# Editing a minibinder against the Obg domain

The target is the Obg domain of GTPase Obg from Clostridioides difficile.

Target sequence: MFIDKARIFVKAGNGGNGSVAFRREKYVPAGGPDGGDGGRGASIIFEVDLGLRTLMDFKYQKKYQAQNGGDGSKGKRAGKNGENLVLKVPAGTVIRDEATGLVLADLKKEGDTAIVAKGGIGGKGNQHFANAVRQAPAFAKSGTDGEERWITLELKMI

Starting binder sequence: MLQELVEKAEEILEAFKEYAKENGLTEREKEILELAEAFVPYAKWNFENAIITRKDPEKYEKYKKKARGDALMALYLLKLLGEVIEEDEAAQ

Modelled complex:
């Protein structure tokens, strides 16, 4: 079966949250901030695969979600970055954002890739607020959501 | 409007970065600038997500609120940075 158009939903991973944590220190009324950063969310990447001639795979799976970044933890430990999701398309595939109509990618030849949904930014743990805020830092920044869009895939034949 | 707020935060951040290059900063000043610098990308990211999802009212309002909060936090930190610089200069 030859499929030359598809409509799919893509959701990049969210950035992980920064952590609120404090070291417990002997003879100190409040321990210093010790929260680690969140990891980056995974992106959704399209890559040309010369072994593909149709958009058939996108007939049966319409929604794709990439891995979230891990949250930060105590001991200033950063969360893991999400592993990007690579989706394969034939050469000659054009990718458009459905909401805006803008072309996100025009994938013409072997080796062409494009990020169509960027993973979110990891948040900041409270370790970063020790000296910047006049108050004791029981605060951390959450990660941002990954990009999400409906996209259209179109295989150009002529 | 939200776009103007985000742009204002970015403008003021860049002005402080130029000040830092020309004058140097104390350790405390650097930490405040670095934190403010972190919030500008968060604001821009959430603003862009609002644009991308503008046809979904719940997501649109969610991202607008997040972008506004991040932009206001950046502006607060930049105002604090200006105050700390003045305090440090007065102590010299």
């Amino acid at each position: 079966m030859f499929i030359d158009k598809a409509r799919i939903f893509v959701k990049a991973g969210n950035g992980g949250n920064g952590s609120v944590a404090f070291r417990r220190e002997k003879y100190v009324p409040a321990g210093g901030p010790d929260g680690g950063d969140g990891g980056r969310g995974a992106s959704i990447i399209f890559e040309v695969d010369l072994g593909l001639r149709t958009l058939m795979d996108f007939k049966y799976q319409k929604k794709y979600q990439a891995q979230n970044g891990g949250d930060g933890s105590k001991g200033k430990r950063a969360g893991k970055n999400g592993e990007n999701l690579v989706l394969k398309v034939p050469a000659g595939t054009v990718i458009r954002d459905e909401a805006t109509g803008l072309v996100l990618a025009d994938l013409k030849k072997e080796g062409d890739t494009a990020i169509v949904a960027k993973g979110g930014i990891g948040g900041k743990g409270n370790q970063h607020f020790a000296n910047a805020v006049r108050q004791a830092p029981a605060f951390a920044k959450s990660g941002t959501d990954g990009e999400e869009r409906w996209i259209t895939l179109e295989l150009k034949m002529i | 409007m939200l776009q103007e707020l985000v742009e204002k935060a970015e403008e003021i951040l860049e002005a402080f970065k130029e000040y830092a290059k020309e004058n140097g900063l104390t350790e405390r000043e650097k930490e405040i600038l670095e934190l403010a610098e972190a919030f500008v990308p968060y604001a821009k990211w959430n603003f862009e997500n609002a644009i991308i999802t503008r046809k979904d009212p719940e997501k649109y309002e969610k991202y607008k609120k997040k972008a506004r909060g991040d932009a206001l936090m950046a502006l607060y930190l930049l105002k604090l940075l200006g105050e700390v610089i003045e305090e440090d200069e007065a102590a010299q």

All structures and binding outcomes here come from computation rather than measurement.

## Contacts around target K141, D145 and E147

Problem: Is the binder variant I32R+F39W+R54Q+D70L predicted to weaken or strengthen association with the target?

Solution: It greatly weakens predicted association, leaving no reliable docking. In the starting binder, F39 rests against target F129, F139 and K141, and D70 forms a salt bridge with that lysine. Binder I32 and R54 only graze target A132 and T100, respectively. Leucine cannot keep the salt bridge and tryptophan may crowd the site, but no single edit can be blamed.

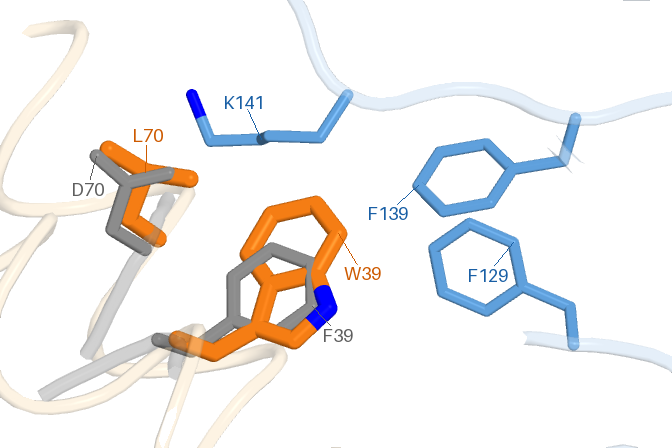
F39W+D70L overlaid on the starting pose near target F129, F139 and K141, with old side chains gray, new ones orange and target residues blue. The close-ups each come from a single predicted structure, whose polar contacts are dashed; the discussion ignores those that don't recur across predictions.

Problem: Is the I52E variant predicted to be worse at binding than the running best?

Solution: Yes, far worse, with no dependable placement on the target. Binder I52 lies against target E147. Glutamate brings a negative charge to this acidic patch, so repulsion is a plausible cause.

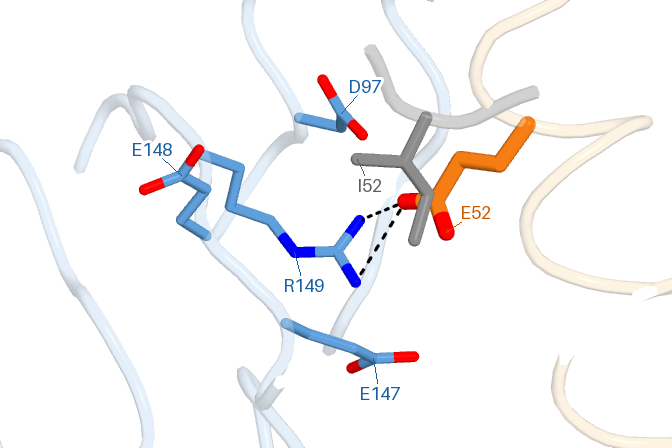
I52E beside target D97, E147, E148 and R149.

Problem: Does Y63F cost us anything in predicted binding?

Solution: Yes, a great deal, and the bound arrangement becomes uncertain. Binder Y63 both touches and hydrogen-bonds to target D145. Phenylalanine keeps the ring and lacks only the hydroxyl, which suggests that the hydrogen bond matters.

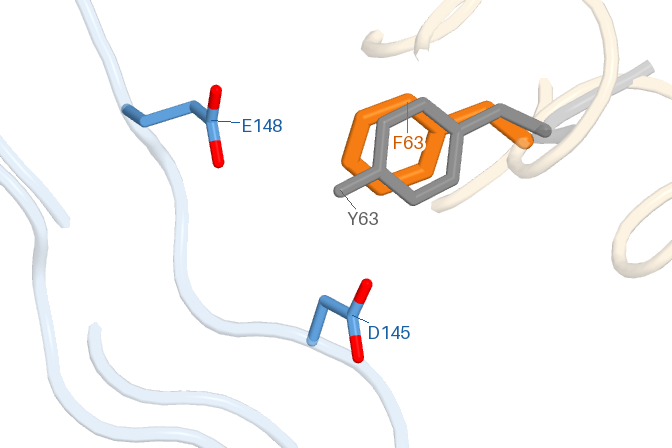
Y63F overlaid on the starting pose near target D145 and E148.

## The target loops around T100 and I121

Problem: Would R54K likely compromise the binder's modelled hold on the target?

Solution: Unlikely; the predicted hold stays about the same. R54, in a binder loop, only brushes target T100, and lysine keeps the charge without making a lasting contact. Little seems to be at stake, and the starting design remains the running best.

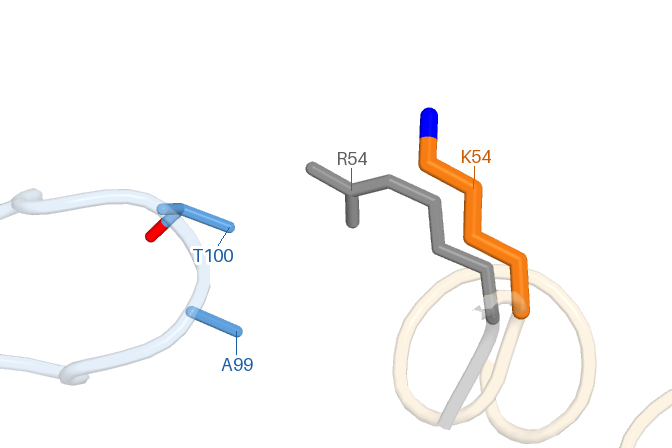
R54K near target A99 and T100.

Problem: Does the W45Q variant weaken or strengthen the computed association?

Solution: It strengthens the computed association greatly and becomes the running best. W45, on binder helix 2, spreads across target K118 through I121, T144 and E147, hydrogen-bonding to T144 and the D145 backbone. Glutamine keeps the I121 contact and the T144 bond, and now bonds to the backbone of target G119 and I121. Glycine-rich loops leave their backbone accessible, so a slimmer polar side chain may fit better than a broad ring.

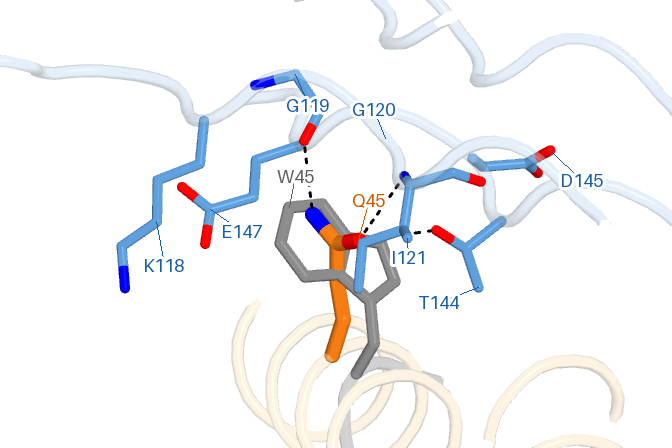
W45Q among target K118, G119, G120, I121, T144, D145 and E147.

## Helix 2 across target F129 and the glycine-rich loop

Problem: Is the F39L variant expected to bind worse than the running best?

Solution: Yes, worse. Binder F39 contacts target F129 and K141, whereas leucine reaches only K141. Binder E31 also loses its hydrogen bond to target N131, and binder L35 its contact with target H128. Hydrophobicity alone seems insufficient; the ring probably supplies the reach and shape to meet F129.

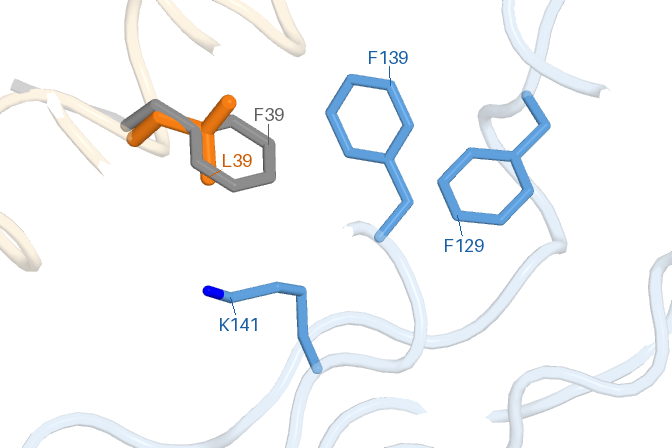
F39L beside target F129, F139 and K141.

Problem: Does Q45I cost anything in modelled binding?

Solution: Yes, modelled binding declines. Isoleucine sits against target I121 and T144, but its side chain cannot make glutamine's hydrogen bonds, which may leave the loop's polar groups unsatisfied. Contacts shift elsewhere too: binder F39 gains target F139, while binder E31 loses target N131. Q45 stays.

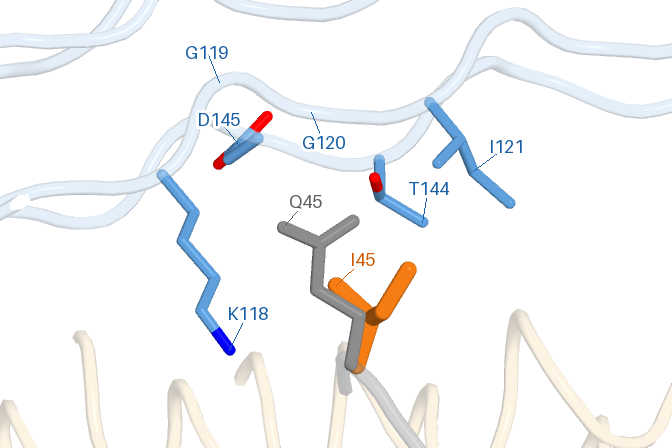
Q45I among target K118, G119, G120, I121, T144 and D145.

Problem: Would L35M+Y42M+N49I+Y63N likely compromise the predicted hold?

Solution: Yes, severely, and no convincing complex emerges. In the running best, L35 meets target H128 and F129, while Y42 nestles among target I121, K124, K141 and T144 and bonds to the G122 backbone. Binder N49 and Y63 bond to target D145, N49 through that residue's backbone. Removing rings and hydrogen-bonding groups together probably undermines several anchors, though their shares cannot be separated.

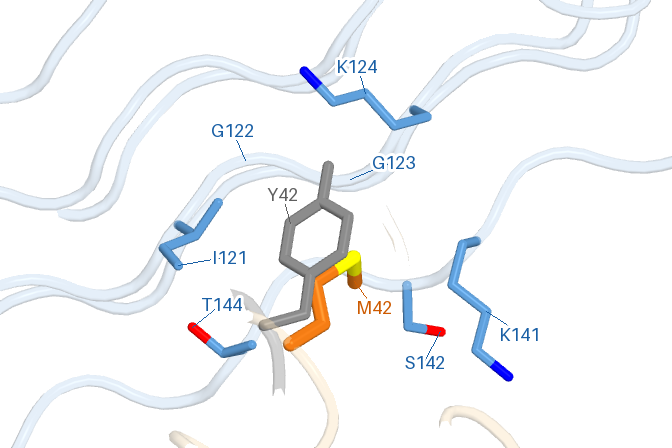
Y42M among target I121, G122, G123, K124, K141, S142 and T144.

## The ends and middle of helix 2

Problem: Does R28H+F39M+E48R+T53Y weaken or strengthen predicted association?

Solution: It weakens predicted association, despite new contacts. Binder H28 replaces a positive charge near target R134 with hydrogen bonds to R134 and the A132 backbone. Binder R48 and Y53 turn marginal contacts into a salt bridge with target E147 and a hydrogen bond with target E148, respectively. However, binder M39 scarcely reaches target F129, R48 approaches the positive target R149, and binder K59 loses its bridge to E148. Losing the F39 ring may outweigh the gains, consistent with F39L.

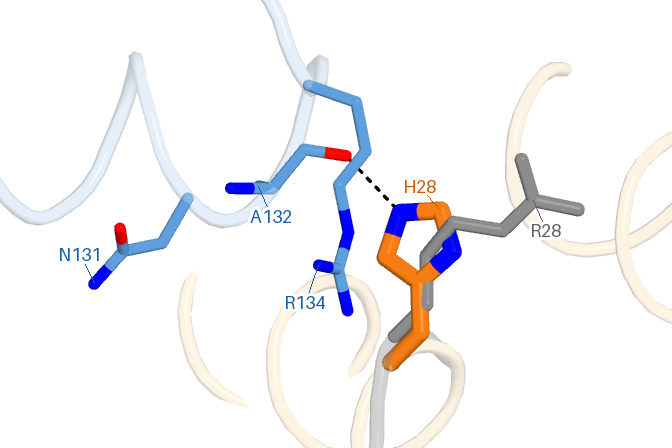
R28H near target N131, A132 and R134.

Problem: Is the Q45H variant worse in computed binding than the running best?

Solution: No, they are comparable, and Q45 stays. Histidine gives up glutamine's hydrogen bonds but bonds to the target D145 backbone and rests against K118, I121 and T144. Set beside tryptophan and isoleucine, this suggests that the site suits moderate size combined with backbone hydrogen bonding.

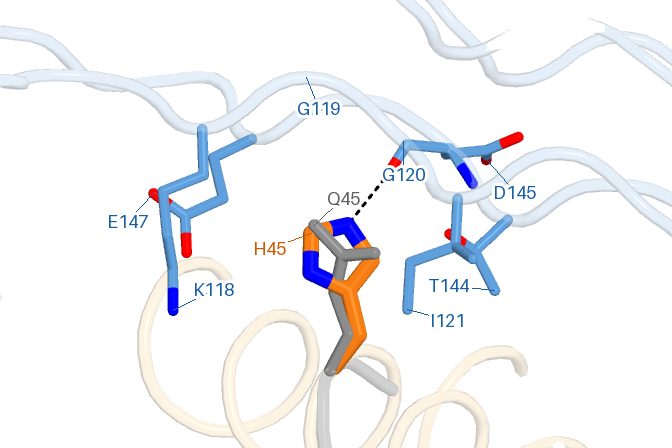
Q45H among target K118, G119, G120, I121, T144, D145 and E147.

Problem: Does R54M cost us any predicted binding?

Solution: No cost; predicted binding holds, though the edit is not kept. Methionine settles against target T100, which arginine only skims, and binder Y76 gains a bond to the target A132 backbone. As with R54K, this loop position appears tolerant.

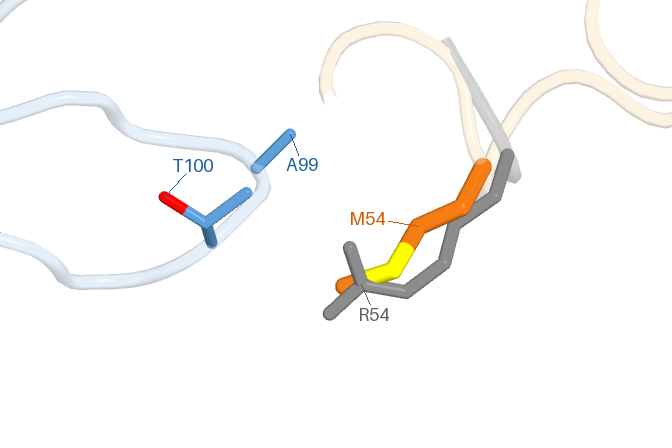
R54M near target A99 and T100.

Problem: Would R28Q+E31S+P41A+E86A likely compromise the modelled hold?

Solution: Unlikely; the modelled hold tightens, and all these edits join the running best. Binder Q28 removes a positive charge near target R134, while S31 gives up the hydrogen bond to target N131. Binder position 41 still only grazes target I121, and position 86 has no stable contact before or after. Target K124 gains packing from binder L35 and A38, and its backbone gains a bond from binder Y42. Reduced repulsion may help, as may a more regular helix without proline, but neither is tested alone.

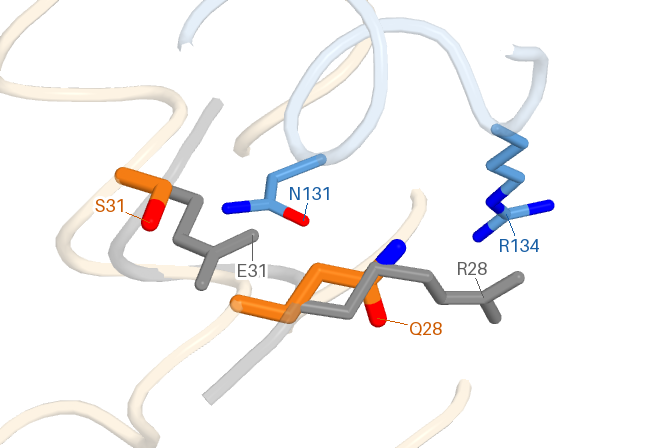
R28Q+E31S near target N131 and R134.

Problem: Is T53V expected to weaken or strengthen association?

Solution: Neither, so T53 stays. At the end of binder helix 2, threonine has no persistent partner, and the similarly sized valine hardly reaches target E148. Exchanging a hydroxyl for a methyl probably matters little at this rim.

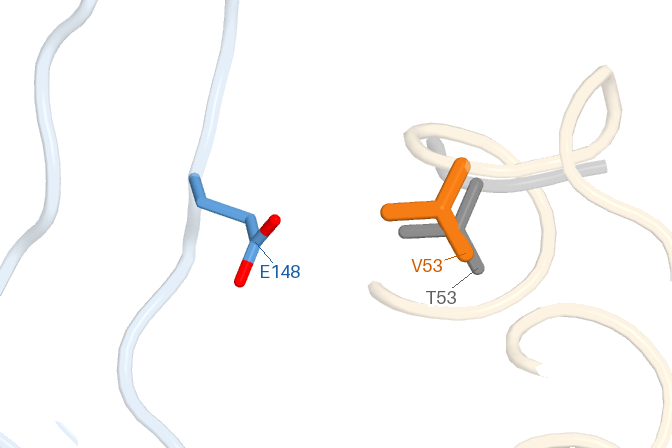
T53V near target E148.

## The center of the interface

Problem: Is the Y42D variant predicted to bind worse than the running best?

Solution: Yes, far worse, with no trustworthy docking. Binder Y42 lies against target I121, K141 and T144 and bonds to the backbone of G122 and K124. Aspartate is probably too short to span these loops, and the nearby lysines do not appear to compensate.

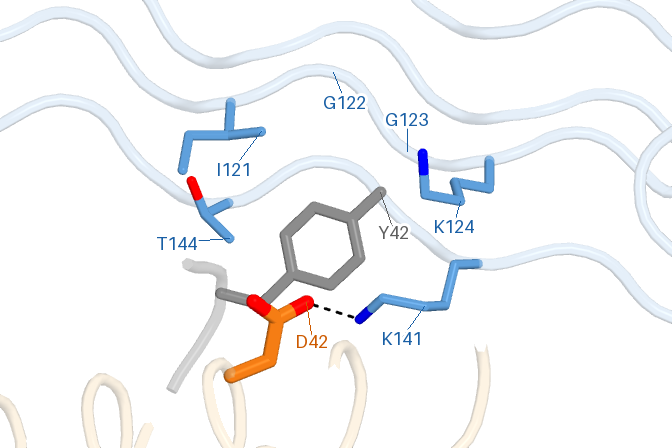
Y42D among target I121, G122, G123, K124, K141 and T144.

Problem: Does E34D+Q45R+N46Y+E48K cost anything in computed binding?

Solution: Yes, computed binding falls. Binder R45 keeps the bond to target G119, loses those to I121 and T144, and brings positive charge near K118. Binder Y46 adds bonds to the target G143 and D145 backbone, where asparagine made none. Binder K48 pairs with target E147, and position 34 stays without a partner. Arginine's length and charge are plausible culprits, although the edits are not separated here.

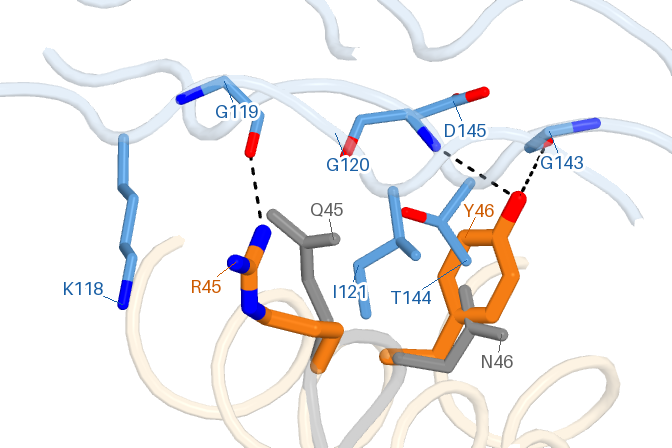
Q45R+N46Y among target K118, G119, G120, I121, G143, T144 and D145.

Problem: Would I32M+F39D+E48S+E87Y likely compromise the predicted hold?

Solution: Yes, the predicted hold loosens. Binder D39 trades packing against target F129 and K141 for a salt bridge with K141, and binder S48 gains a hydrogen bond to target E147. Meanwhile, I32M loses contact with target A132, and E87Y removes the bridge to target R134. The result again fits a preference for F39, though these other losses may contribute.

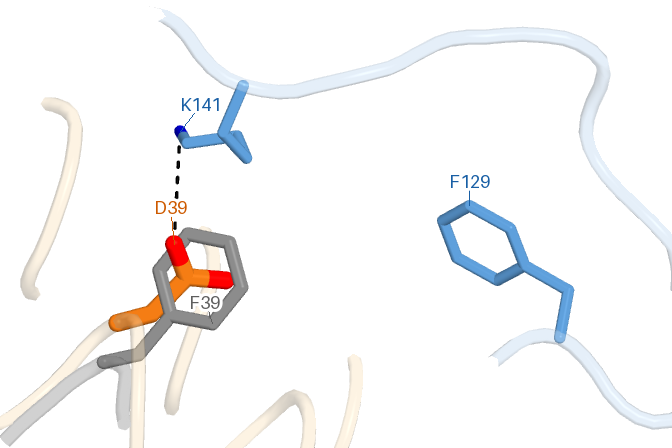
F39D beside target F129 and K141.

## The target's acidic edge

Problem: Does E48K alone weaken or strengthen modelled association?

Solution: It does neither, and E48 stays. Lysine replaces a like-charge encounter with target E147 with packing and a salt bridge, but also approaches target R149. Attraction and repulsion may roughly cancel on this mixed surface.

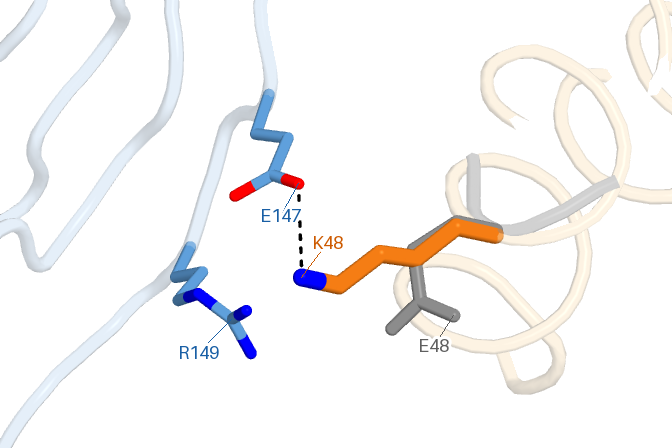
E48K beside target E147 and R149.

Problem: Is the Y63N variant worse in predicted binding than the running best?

Solution: Yes, worse. Tyrosine reaches from binder helix 3 to touch and hydrogen-bond to target D145, while asparagine makes no stable contact, probably because it is too short. The salt bridge to D145 also passes from binder K62 to K66. Together with Y63F, this suggests that both reach and the hydroxyl matter.

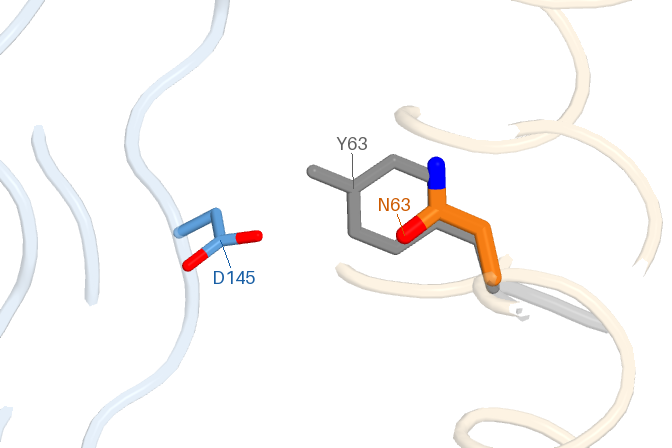
Y63N near target D145.

## The whole interface

The best design overall carries R28Q+E31S+P41A+W45Q+E86A. Its interface is modelled with confidence, and it is predicted to bind far better than the start.

Final binder sequence: MLQELVEKAEEILEAFKEYAKENGLTEQEKSILELAEAFVAYAKQNFENAIITRKDPEKYEKYKKKARGDALMALYLLKLLGEVIAEDEAAQ

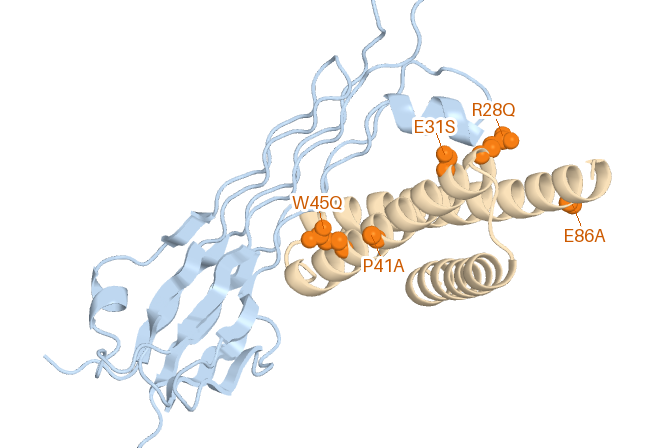
The final complex, with the target pale blue, the binder pale orange and side chains that differ from the start as orange spheres.

The predictions favor a binder whose helix 2 combines aromatic packing with hydrogen bonds to the target's loop backbone. Binder position 39 does best with phenylalanine against target F129 and K141, and position 42 with tyrosine spanning the loops. Position 45 favors a moderately sized polar side chain, glutamine or histidine, over tryptophan or isoleucine. On binder helix 3, tyrosine at 63 supplies the reach and hydroxyl for target D145.

Around this core, the predictions favor isoleucine over glutamate at binder position 52. The best design also retains salt bridges from binder K59, K62, D70 and E87 to target E148, D145, K141 and R134, respectively, though none is tested alone. Likewise, R28Q+E31S+P41A+E86A is favored only as a set. Binder positions 48, 53 and 54 tolerate the single edits tried without clear benefit. The changes to avoid, on these predictions, are removing the rings at 39, 42 or 63, dropping the Y63 hydroxyl, placing an acid at 52, and trading central contacts for new ones at the rim.